# Nanobody substitutions against a Peptostreptococcus porci HNH protein

The target is an HNH endonuclease signature motif containing protein from Peptostreptococcus porci.

Target sequence: MDNKTLQKLINWTREGKTYRCYQLNQWRGKNGIRNQALARDRYECQDCAKLGKYSKAVEVHHIKELKTHPHLFLNLDNVVCLCKECHNKRHDRDQRGGSKKIKKFENIERW

Starting nanobody, numbered sequentially along the chain: DVQLVESGGGLVQAGGSLRLSCAASGFTFSLYLMYWGRQAPGKGREWVSGINDDGSDTAYASSVKGRFTISRDNAKNTLYLQMNNLKPEDTALYYCVKPRFIDDVGPYDTDRFYYWGQGTQVTVSS

Here is the predicted structure of the unmutated complex.
């Protein structure tokens, strides 16, 4: 992401105009991050897939939010495709400040 | 494309030390929790250690705790495992392991959510 785009994201977010960030061609365009994420995730909700379930993705969710990490807005690693239910669950978790602790494994037979 | 290239393995006598490295590319390394795994001959894969994105939290399998230290250098896109007081039981192919998503804080049942490197062989003689 070039410095001009980063500064636009910062300024629009500070001004309460975050909708403009999502109007960028680099986000919503044919070859933008949103379409790249959907193709990467095969149009499947990734939280459902972790549980062995299928659900169609309808949202492309930023893992690190725009307000705190504007430099990650167009980073494909910072997005995950979700169904509406899983998107809402992540929203509720992020509001509560969800856990960031590493899980400890003791199972030798499976990982 | 994600690449994980382990190095630093070798033959060492019991009680010795080795430092493993994993060179990462094709993704934003500093955003990811990272793991070391291993596979002994004729056995399944096992989790060895994990580290969070900035290195502020770590975890270890009970069999290596106090002897192994995981670390990372985000400026060099490199994951490390310092292995001290090595035992013959530590003989295994050691793998650098990346989760699929930056907020993956725990191992899951399905292989499609982990990337594994080629591995580096550690052999500990008695």
């Amino acid at each position: 992401m070039d410095n001009k785009t980063l500064q636009k994201l910062i300024n629009w977010t500070r001004e309460g105009k975050t909708y403009r960030c999502y109007q960028l061609n680099q986000w919503r365009g044919k070859n933008g991050i949103r379409n790249q994420a959907l193709a990467r995730d095969r149009y499947e909700c990734q939280d459902c897939a972790k549980l062995g379930k299928y659900s169609k993705a309808v949202e492309v969710h930023h893992i690190k939010e725009l307000k705190t990490h504007p430099h990650l807005f167009l980073n494909l690693d910072n997005v995950v495709c979700l169904c509406k239910e899983c998107h809402n669950k992540r929203h509720d978790r992020d509001q509560r400040g969800g856990s960031k602790k590493i899980k400890k494994f003791e199972n030798i037979e499976r990982w | 494309d994600v690449q994980l290239v382990e190095s630093g393995g070798g033959l060492v006598q019991a009680g010795g030390s080795l430092r493993l490295s994993c060179a990462a590319s094709g993704f934003t390394f500093s955003l990811y929790l990272m793991y070391w795994g291993r596979q002994a001959p004729g056995k399944g894969r096992e989790w060895v250690s994990g580290i969070n994105d900035d290195g502020s939290d770590t975890a270890y399998a009970s069999s290596v705790k106090g002897r192994f230290t995981i670390s990372r250098d985000n400026a060099k896109n490199t994951l490390y495992l310092q292995m001290n007081n090595l035992k013959p039981e530590d003989t295994a192919l050691y793998y650098c392991v990346k989760p699929r998503f930056i907020d993956d804080v725990g191992p899951y049942d399905t292989d499609r959510f982990y990337y594994w490197g080629q591995g580096t062989q550690v052999t500990v003689s008695s």

All structures and effects described here are predictions from models, and none has been checked by experiment.

## Y32->W and Y114->F

With Y32->W and Y114->F in the nanobody, the modelled interaction gets much weaker. Y32 in CDR1 lies against target D77 and hydrogen-bonds to it, while Y114 in CDR3 rests on target W111. Both substitutions remove a hydroxyl, and tryptophan adds bulk. The variant cannot be placed reliably, so the starting design remains the running best.

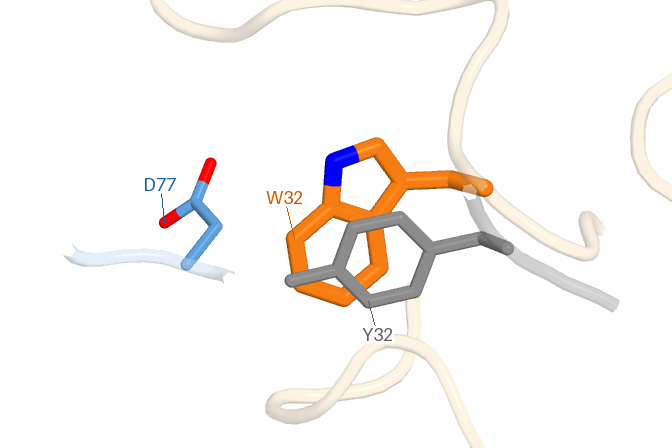
Y32->W beside target D77, with the old side chain in gray, the new one in orange and target residues in blue. Only one of the repeated predictions is pictured each time, with dashes for its possible hydrogen bonds; some don't hold up in repeat predictions, and the text doesn't count them.

## D103->E, G106->A and P107->L

Combining D103->E, G106->A and P107->L in CDR3 greatly weakens the modelled interaction. Originally, D103 meets target I63 and forms a salt bridge with R90, G106 grazes target K103, and P107 lies against target F105 and W111. Replacing both a glycine and a proline could reshape the loop, but there is no dependable pose to confirm this.

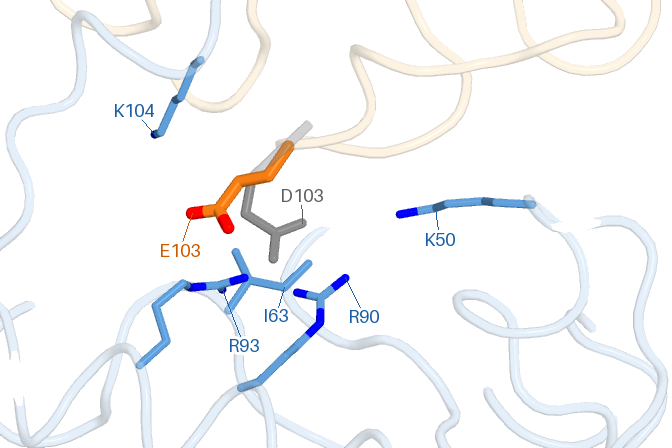
D103->E with target K50, I63, R90, R93 and K104.

## L31->N, A59->P and V105->I

The variant with L31->N, A59->P and V105->I has a far weaker modelled interaction. In the running best, L31 makes a hydrophobic contact with target L72, A59 brushes target I102, and V105 hydrogen-bonds to target K103, backbone to backbone. Asparagine may suit the leucine contact poorly, and proline may distort CDR2. The variant's placement is too uncertain to tell.

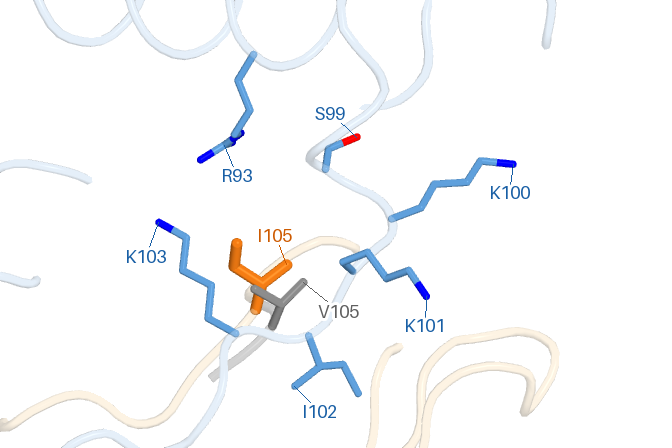
V105->I near target R93 and the stretch from S99 to K103.

## R112->N

R112->N alone makes the modelled interaction weaker. This CDR3 arginine forms a salt bridge with target E44, although it also sits near the like charge of target R42. The shorter, neutral asparagine keeps no lasting contact, suggesting that the arginine's reach and charge are worth more than the repulsion costs.

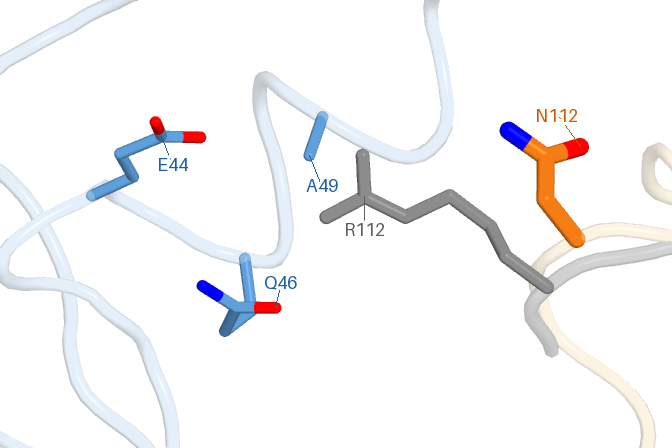
R112->N with target E44, Q46 and A49.

## I51->T

After I51->T, the modelled interaction gets stronger. I51 in CDR2 only skims target I102, and the smaller, more polar threonine has no persistent target contact. The contacts do not explain the gain. This variant becomes the running best, and T51 is carried forward.

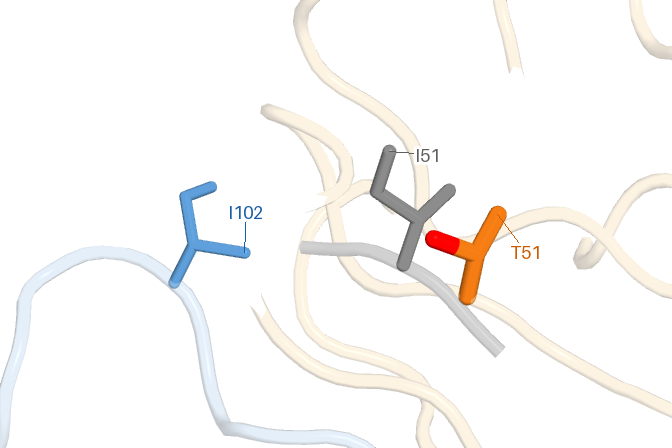
I51->T near target I102.

## F101->N, G106->L and Y108->R

Together, F101->N, G106->L and Y108->R leave the modelled interaction much weaker. F101 in CDR3 nestles among target R40, Q46, I63 and V80, whereas asparagine only grazes Q46, K50 and V80. Y108's contact with target K50 disappears, position 106 stays clear of the target, and nanobody R100 now sits near the like charge of target R42. Lost nonpolar contact is a plausible cause, and the variant is dropped.

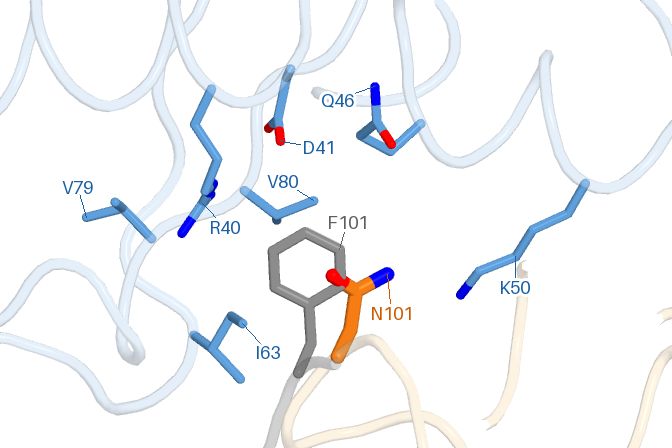
F101->N among target R40, Q46, K50, I63 and V80.

## L33->W

The single substitution L33->W weakens the modelled interaction. Leucine at this CDR1 position contacts target I102, and tryptophan extends to target K100 and K101 as well. Nanobody A59 gains contact with target I102, and D103 a backbone hydrogen bond to target K100. However, nanobody R100 loses its hydrogen bond to the target R40 backbone, and V105 leaves target K103. In this setting the larger ring seems to disturb more than it adds, so L33 stays.

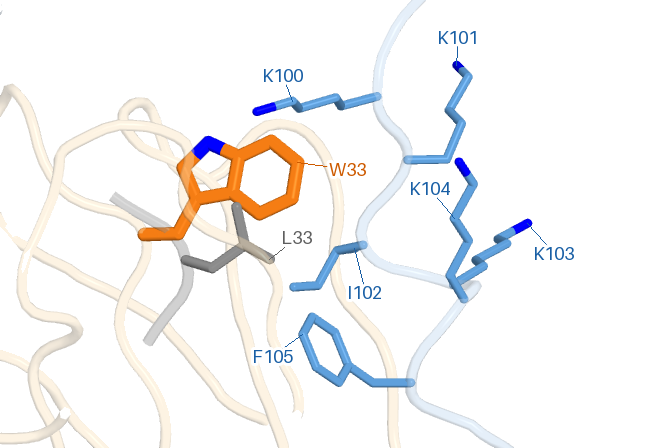
L33->W along target residues K100 to F105.

## G50->M and N52->V

With G50->M and N52->V in CDR2, the modelled interaction is far weaker. G50 has only marginal contact with target F105, and N52 has no stable target contact in the running best. Methionine may crowd a place that previously held no side chain, but without a trustworthy pose this is conjecture.

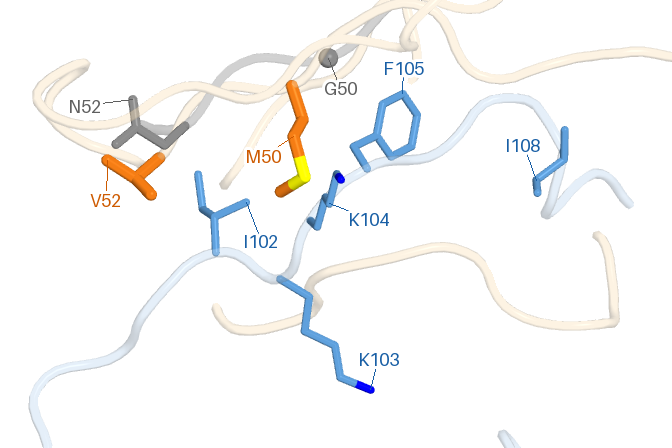
G50->M and N52->V near target I102 to F105 and I108.

## L33->V, D53->N and D103->E

L33->V, D53->N and D103->E make the modelled interaction much weaker. Valine at 33 meets target F105 instead of I102, and position 53 stays out of contact. The longer acid at 103 still touches target I63, but its salt bridge moves from target R90 to K64. Nanobody V105 also loses target K103. Keeping a charge evidently need not keep its partner, though the loss cannot be assigned to one substitution.

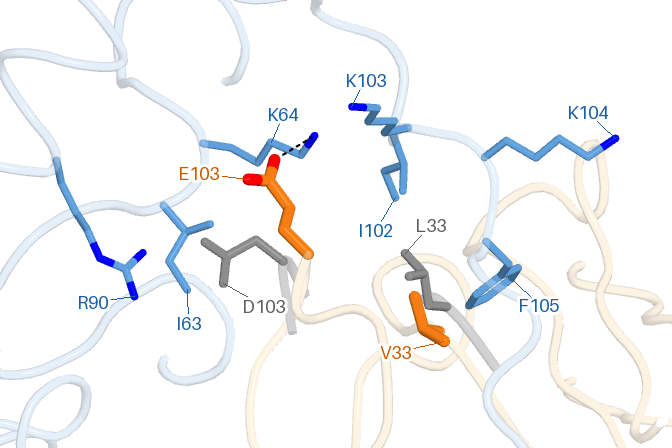
D103->E and L33->V with target I63, K64, R90, I102 and F105.

## D57->S, T58->S and R112->P

Introducing D57->S, T58->S and R112->P gives a much weaker modelled interaction. Position 57 trades a faint contact with target K104 for faint ones with K101 and I102, while position 58 stays off the target. Proline at 112 gives up the salt bridge to target E44, and a new one between nanobody D103 and target R93 does not compensate. Given the result for R112->N, losing the arginine probably contributes.

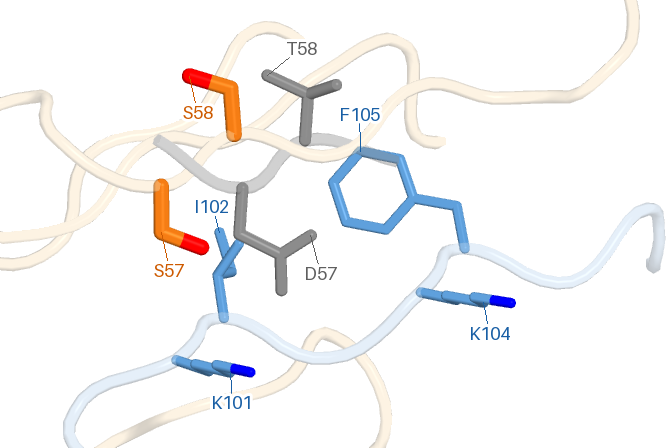
D57->S and T58->S near target K101, I102, K104 and F105.

## D57->S and D109->I

When D57->S is paired with D109->I, the modelled interaction gets weaker. Serine brushes target K101, I102 and K103, where aspartate brushed K104. Neither residue at 109 holds a target contact, and nanobody F101 gains one with target K50. These small changes do not account for the decline, and the I51->T variant remains the running best.

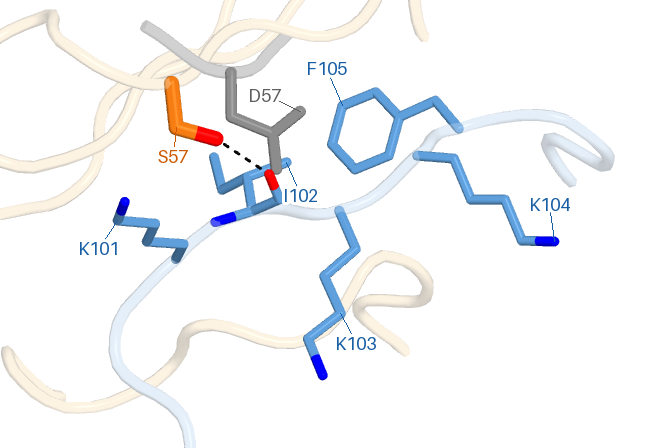
D57->S beside target residues K101 to F105.

## L31->Y and F113->R

For L31->Y with F113->R, the modelled interaction weakens sharply. L31 sits against target L72, and F113 in CDR3 covers target A49 and K50. Tyrosine may be too large for the first site, and arginine would bring a positive charge toward the lysine at the second. Neither idea can be checked, as the variant finds no reliable pose.

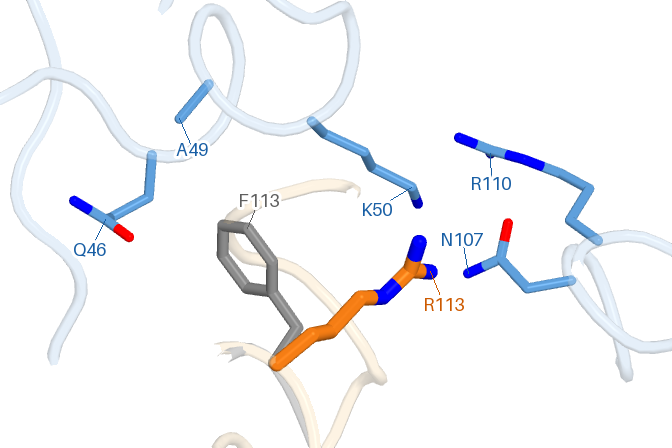
F113->R with target Q46, A49, K50, N107 and R110.

## D103->Q and V105->L

The CDR3 pair D103->Q and V105->L produces a far weaker modelled interaction. Neutral glutamine cannot reproduce D103's salt bridge with target R90, and leucine enlarges the side chain that lies against target K103. Either could matter, and the variant's position on the target is unresolved.

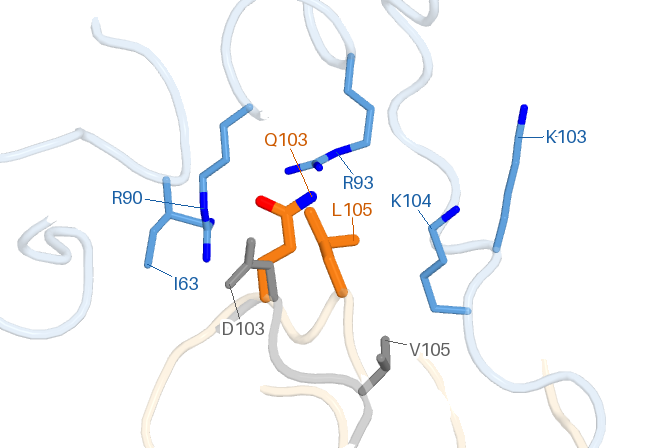
D103->Q and V105->L with target I63, R90, R93, K103 and K104.

## Y32->T and A59->V

Y32->T together with A59->V makes the modelled interaction much weaker. Threonine keeps a hydroxyl but is probably too short to reach target D77 as tyrosine does. Valine adds branching where A59 already meets target F105. No credible pose is available to separate the effects.

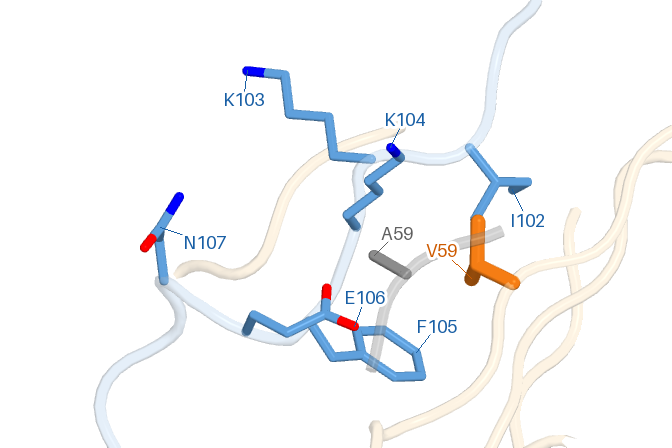
A59->V beside target residues I102 to N107.

## Y32->E and I102->T

With Y32->E and I102->T, the modelled interaction again becomes far weaker. Glutamate would put a negative charge near target D77, replacing a hydrogen-bond donor. Threonine shrinks nanobody I102, which is tucked among target I63, K64, D77 and N78. Both changes could disrupt the same patch, although the variant's placement is uncertain.

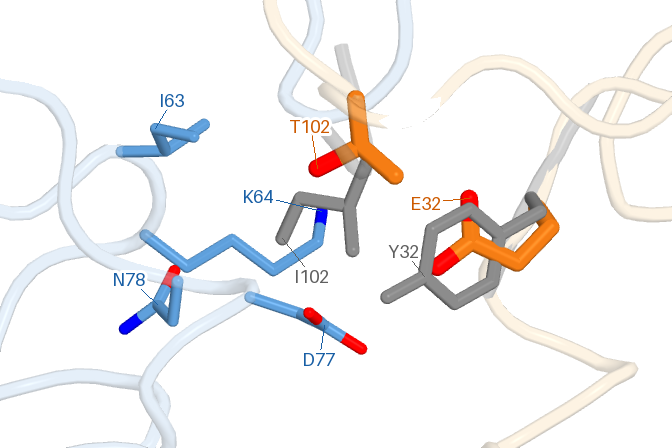
I102->T and Y32->E, overlaid on the earlier design's pose, with target I63, K64, D77 and N78.

## L33->W, Y108->R and D109->I

Combining L33->W, Y108->R and D109->I makes the modelled interaction stronger. The pose shifts, and W33 now spreads along target I102, K103, K104 and F105. In CDR2, N52 hydrogen-bonds to the backbone of target K103, while D53 and D54 form salt bridges with that lysine.

Neither R108 nor I109 holds a target contact, so Y108's contact with target K50 is lost. Nanobody R100 also loses its bond to the target R40 backbone, I102 leaves target D77, and V105 leaves target K103. Each substitution has appeared in a weaker variant, so the benefit seems to depend on the combination, perhaps through the shifted pose. All three are carried into the new running best.

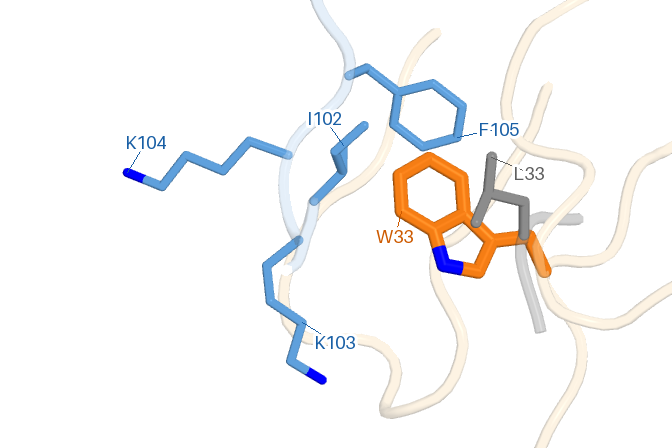
L33->W against target I102, K103, K104 and F105.

## I102->L and P107->V

I102->L and P107->V in CDR3 weaken the modelled interaction considerably. Leucine keeps target I63 and N78 but exchanges K64 for D77, and position 107 goes from grazing target W111 to grazing R110. The pose moves: nanobody W33 loses target K104, and D53 and D54 lose their salt bridges to target K103. Nanobody D53 pairs with target K64 instead and W116 meets target W111, apparently a poor exchange. The running best is unchanged.

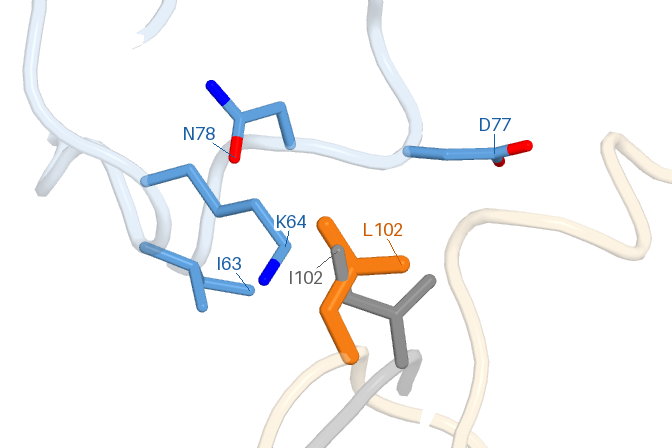
I102->L among target I63, K64, D77 and N78.

## Y35->W, D53->R and D57->Q

The variant carrying Y35->W, D53->R and D57->Q has a much weaker modelled interaction. Y35 fits against target F105 and W111, which tryptophan only skims. Arginine at 53 replaces the salt bridge to target K103 with a like charge near target K64. Glutamine at 57 bonds to the target backbone at K103 rather than F105, and loses K104.

Nanobody I102 regains target D77, but W33 loses target I102, and N52 and D54 lose their bonds to target K103. Charge reversal beside so many lysines is a likely contributor.

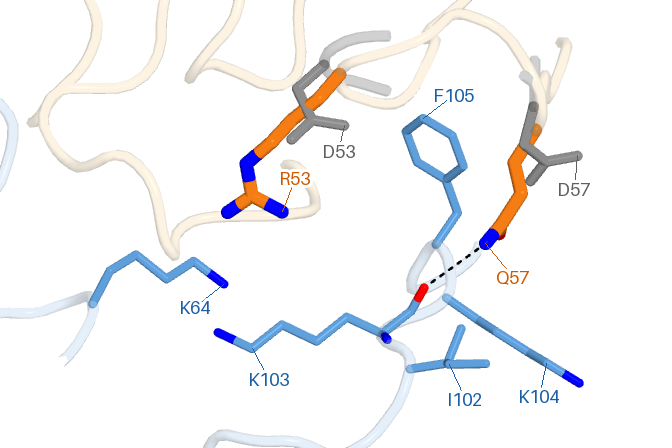
D57->Q and D53->R with target K64 and I102 to F105.

## D57->S and F101->L

With D57->S and F101->L, the modelled interaction gets stronger. Serine preserves aspartate's contact with target K104 and its hydrogen bond to the F105 backbone, so these do not need a charge. Leucine at 101 keeps target V80 but gives up Q46 and I63, and neighbouring nanobody I102 regains target D77. The smaller residue may let CDR3 settle better, though neither substitution is isolated. Both are kept in the running best.

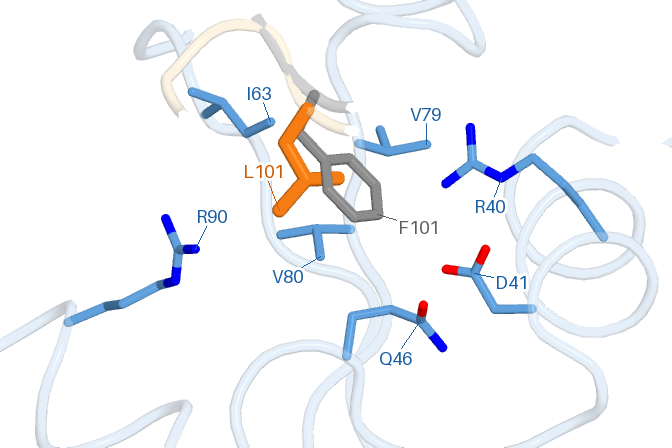
F101->L with target R40, Q46, I63, V80 and R90.

## The resulting design

The best design overall carries L33->W, I51->T, D57->S, F101->L, Y108->R and D109->I. Its modelled interaction is much stronger than the starting nanobody's, and its interface is predicted with confidence.

Final sequence: DVQLVESGGGLVQAGGSLRLSCAASGFTFSLYWMYWGRQAPGKGREWVSGTNDDGSSTAYASSVKGRFTISRDNAKNTLYLQMNNLKPEDTALYYCVKPRLIDDVGPRITDRFYYWGQGTQVTVSS

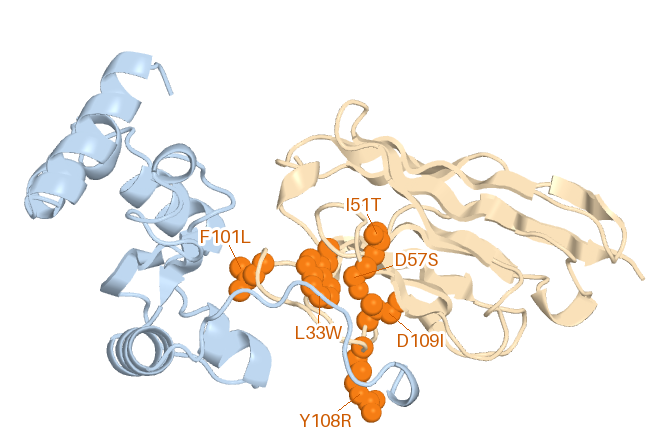
The whole final complex, with the target in pale blue, the nanobody in pale orange and the side chains that differ from the start as orange spheres.

## What the predictions favor against this target

Around target D77, the predictions favor hydrogen-bond donors at nanobody T28 and Y32, with L31 against target L72. Nearby, CDR3 supplies aliphatic side chains: L101 on target V80, and I102 among target I63, K64, D77 and N78. Nanobody R100 hydrogen-bonds to target Q46.

Toward the target's C-terminus, the favored design offers nonpolar surface. Nanobody W33 covers target I102 to F105, although it appears useful only in combination. Nanobody Y35 and A59 meet target F105, and Y35, W47 and P107 meet target W111. Small polar residues, nanobody N52 and S57, bond to the target backbone in this stretch.

The target's basic residues favor acidic partners: nanobody D53 for target K103, D103 for target R90, and D104 for target K50. Nanobody F113 covers target A49 and K50. Arginine is preferred at nanobody position 112, where it finally bonds to the target A49 backbone.

The predictions argue against replacing nanobody Y32, I102, D103 or R112, even conservatively, and against positive charges at 53 or 113. Apart from R112, these cautions rest on combined substitutions, so they are less certain for any single position.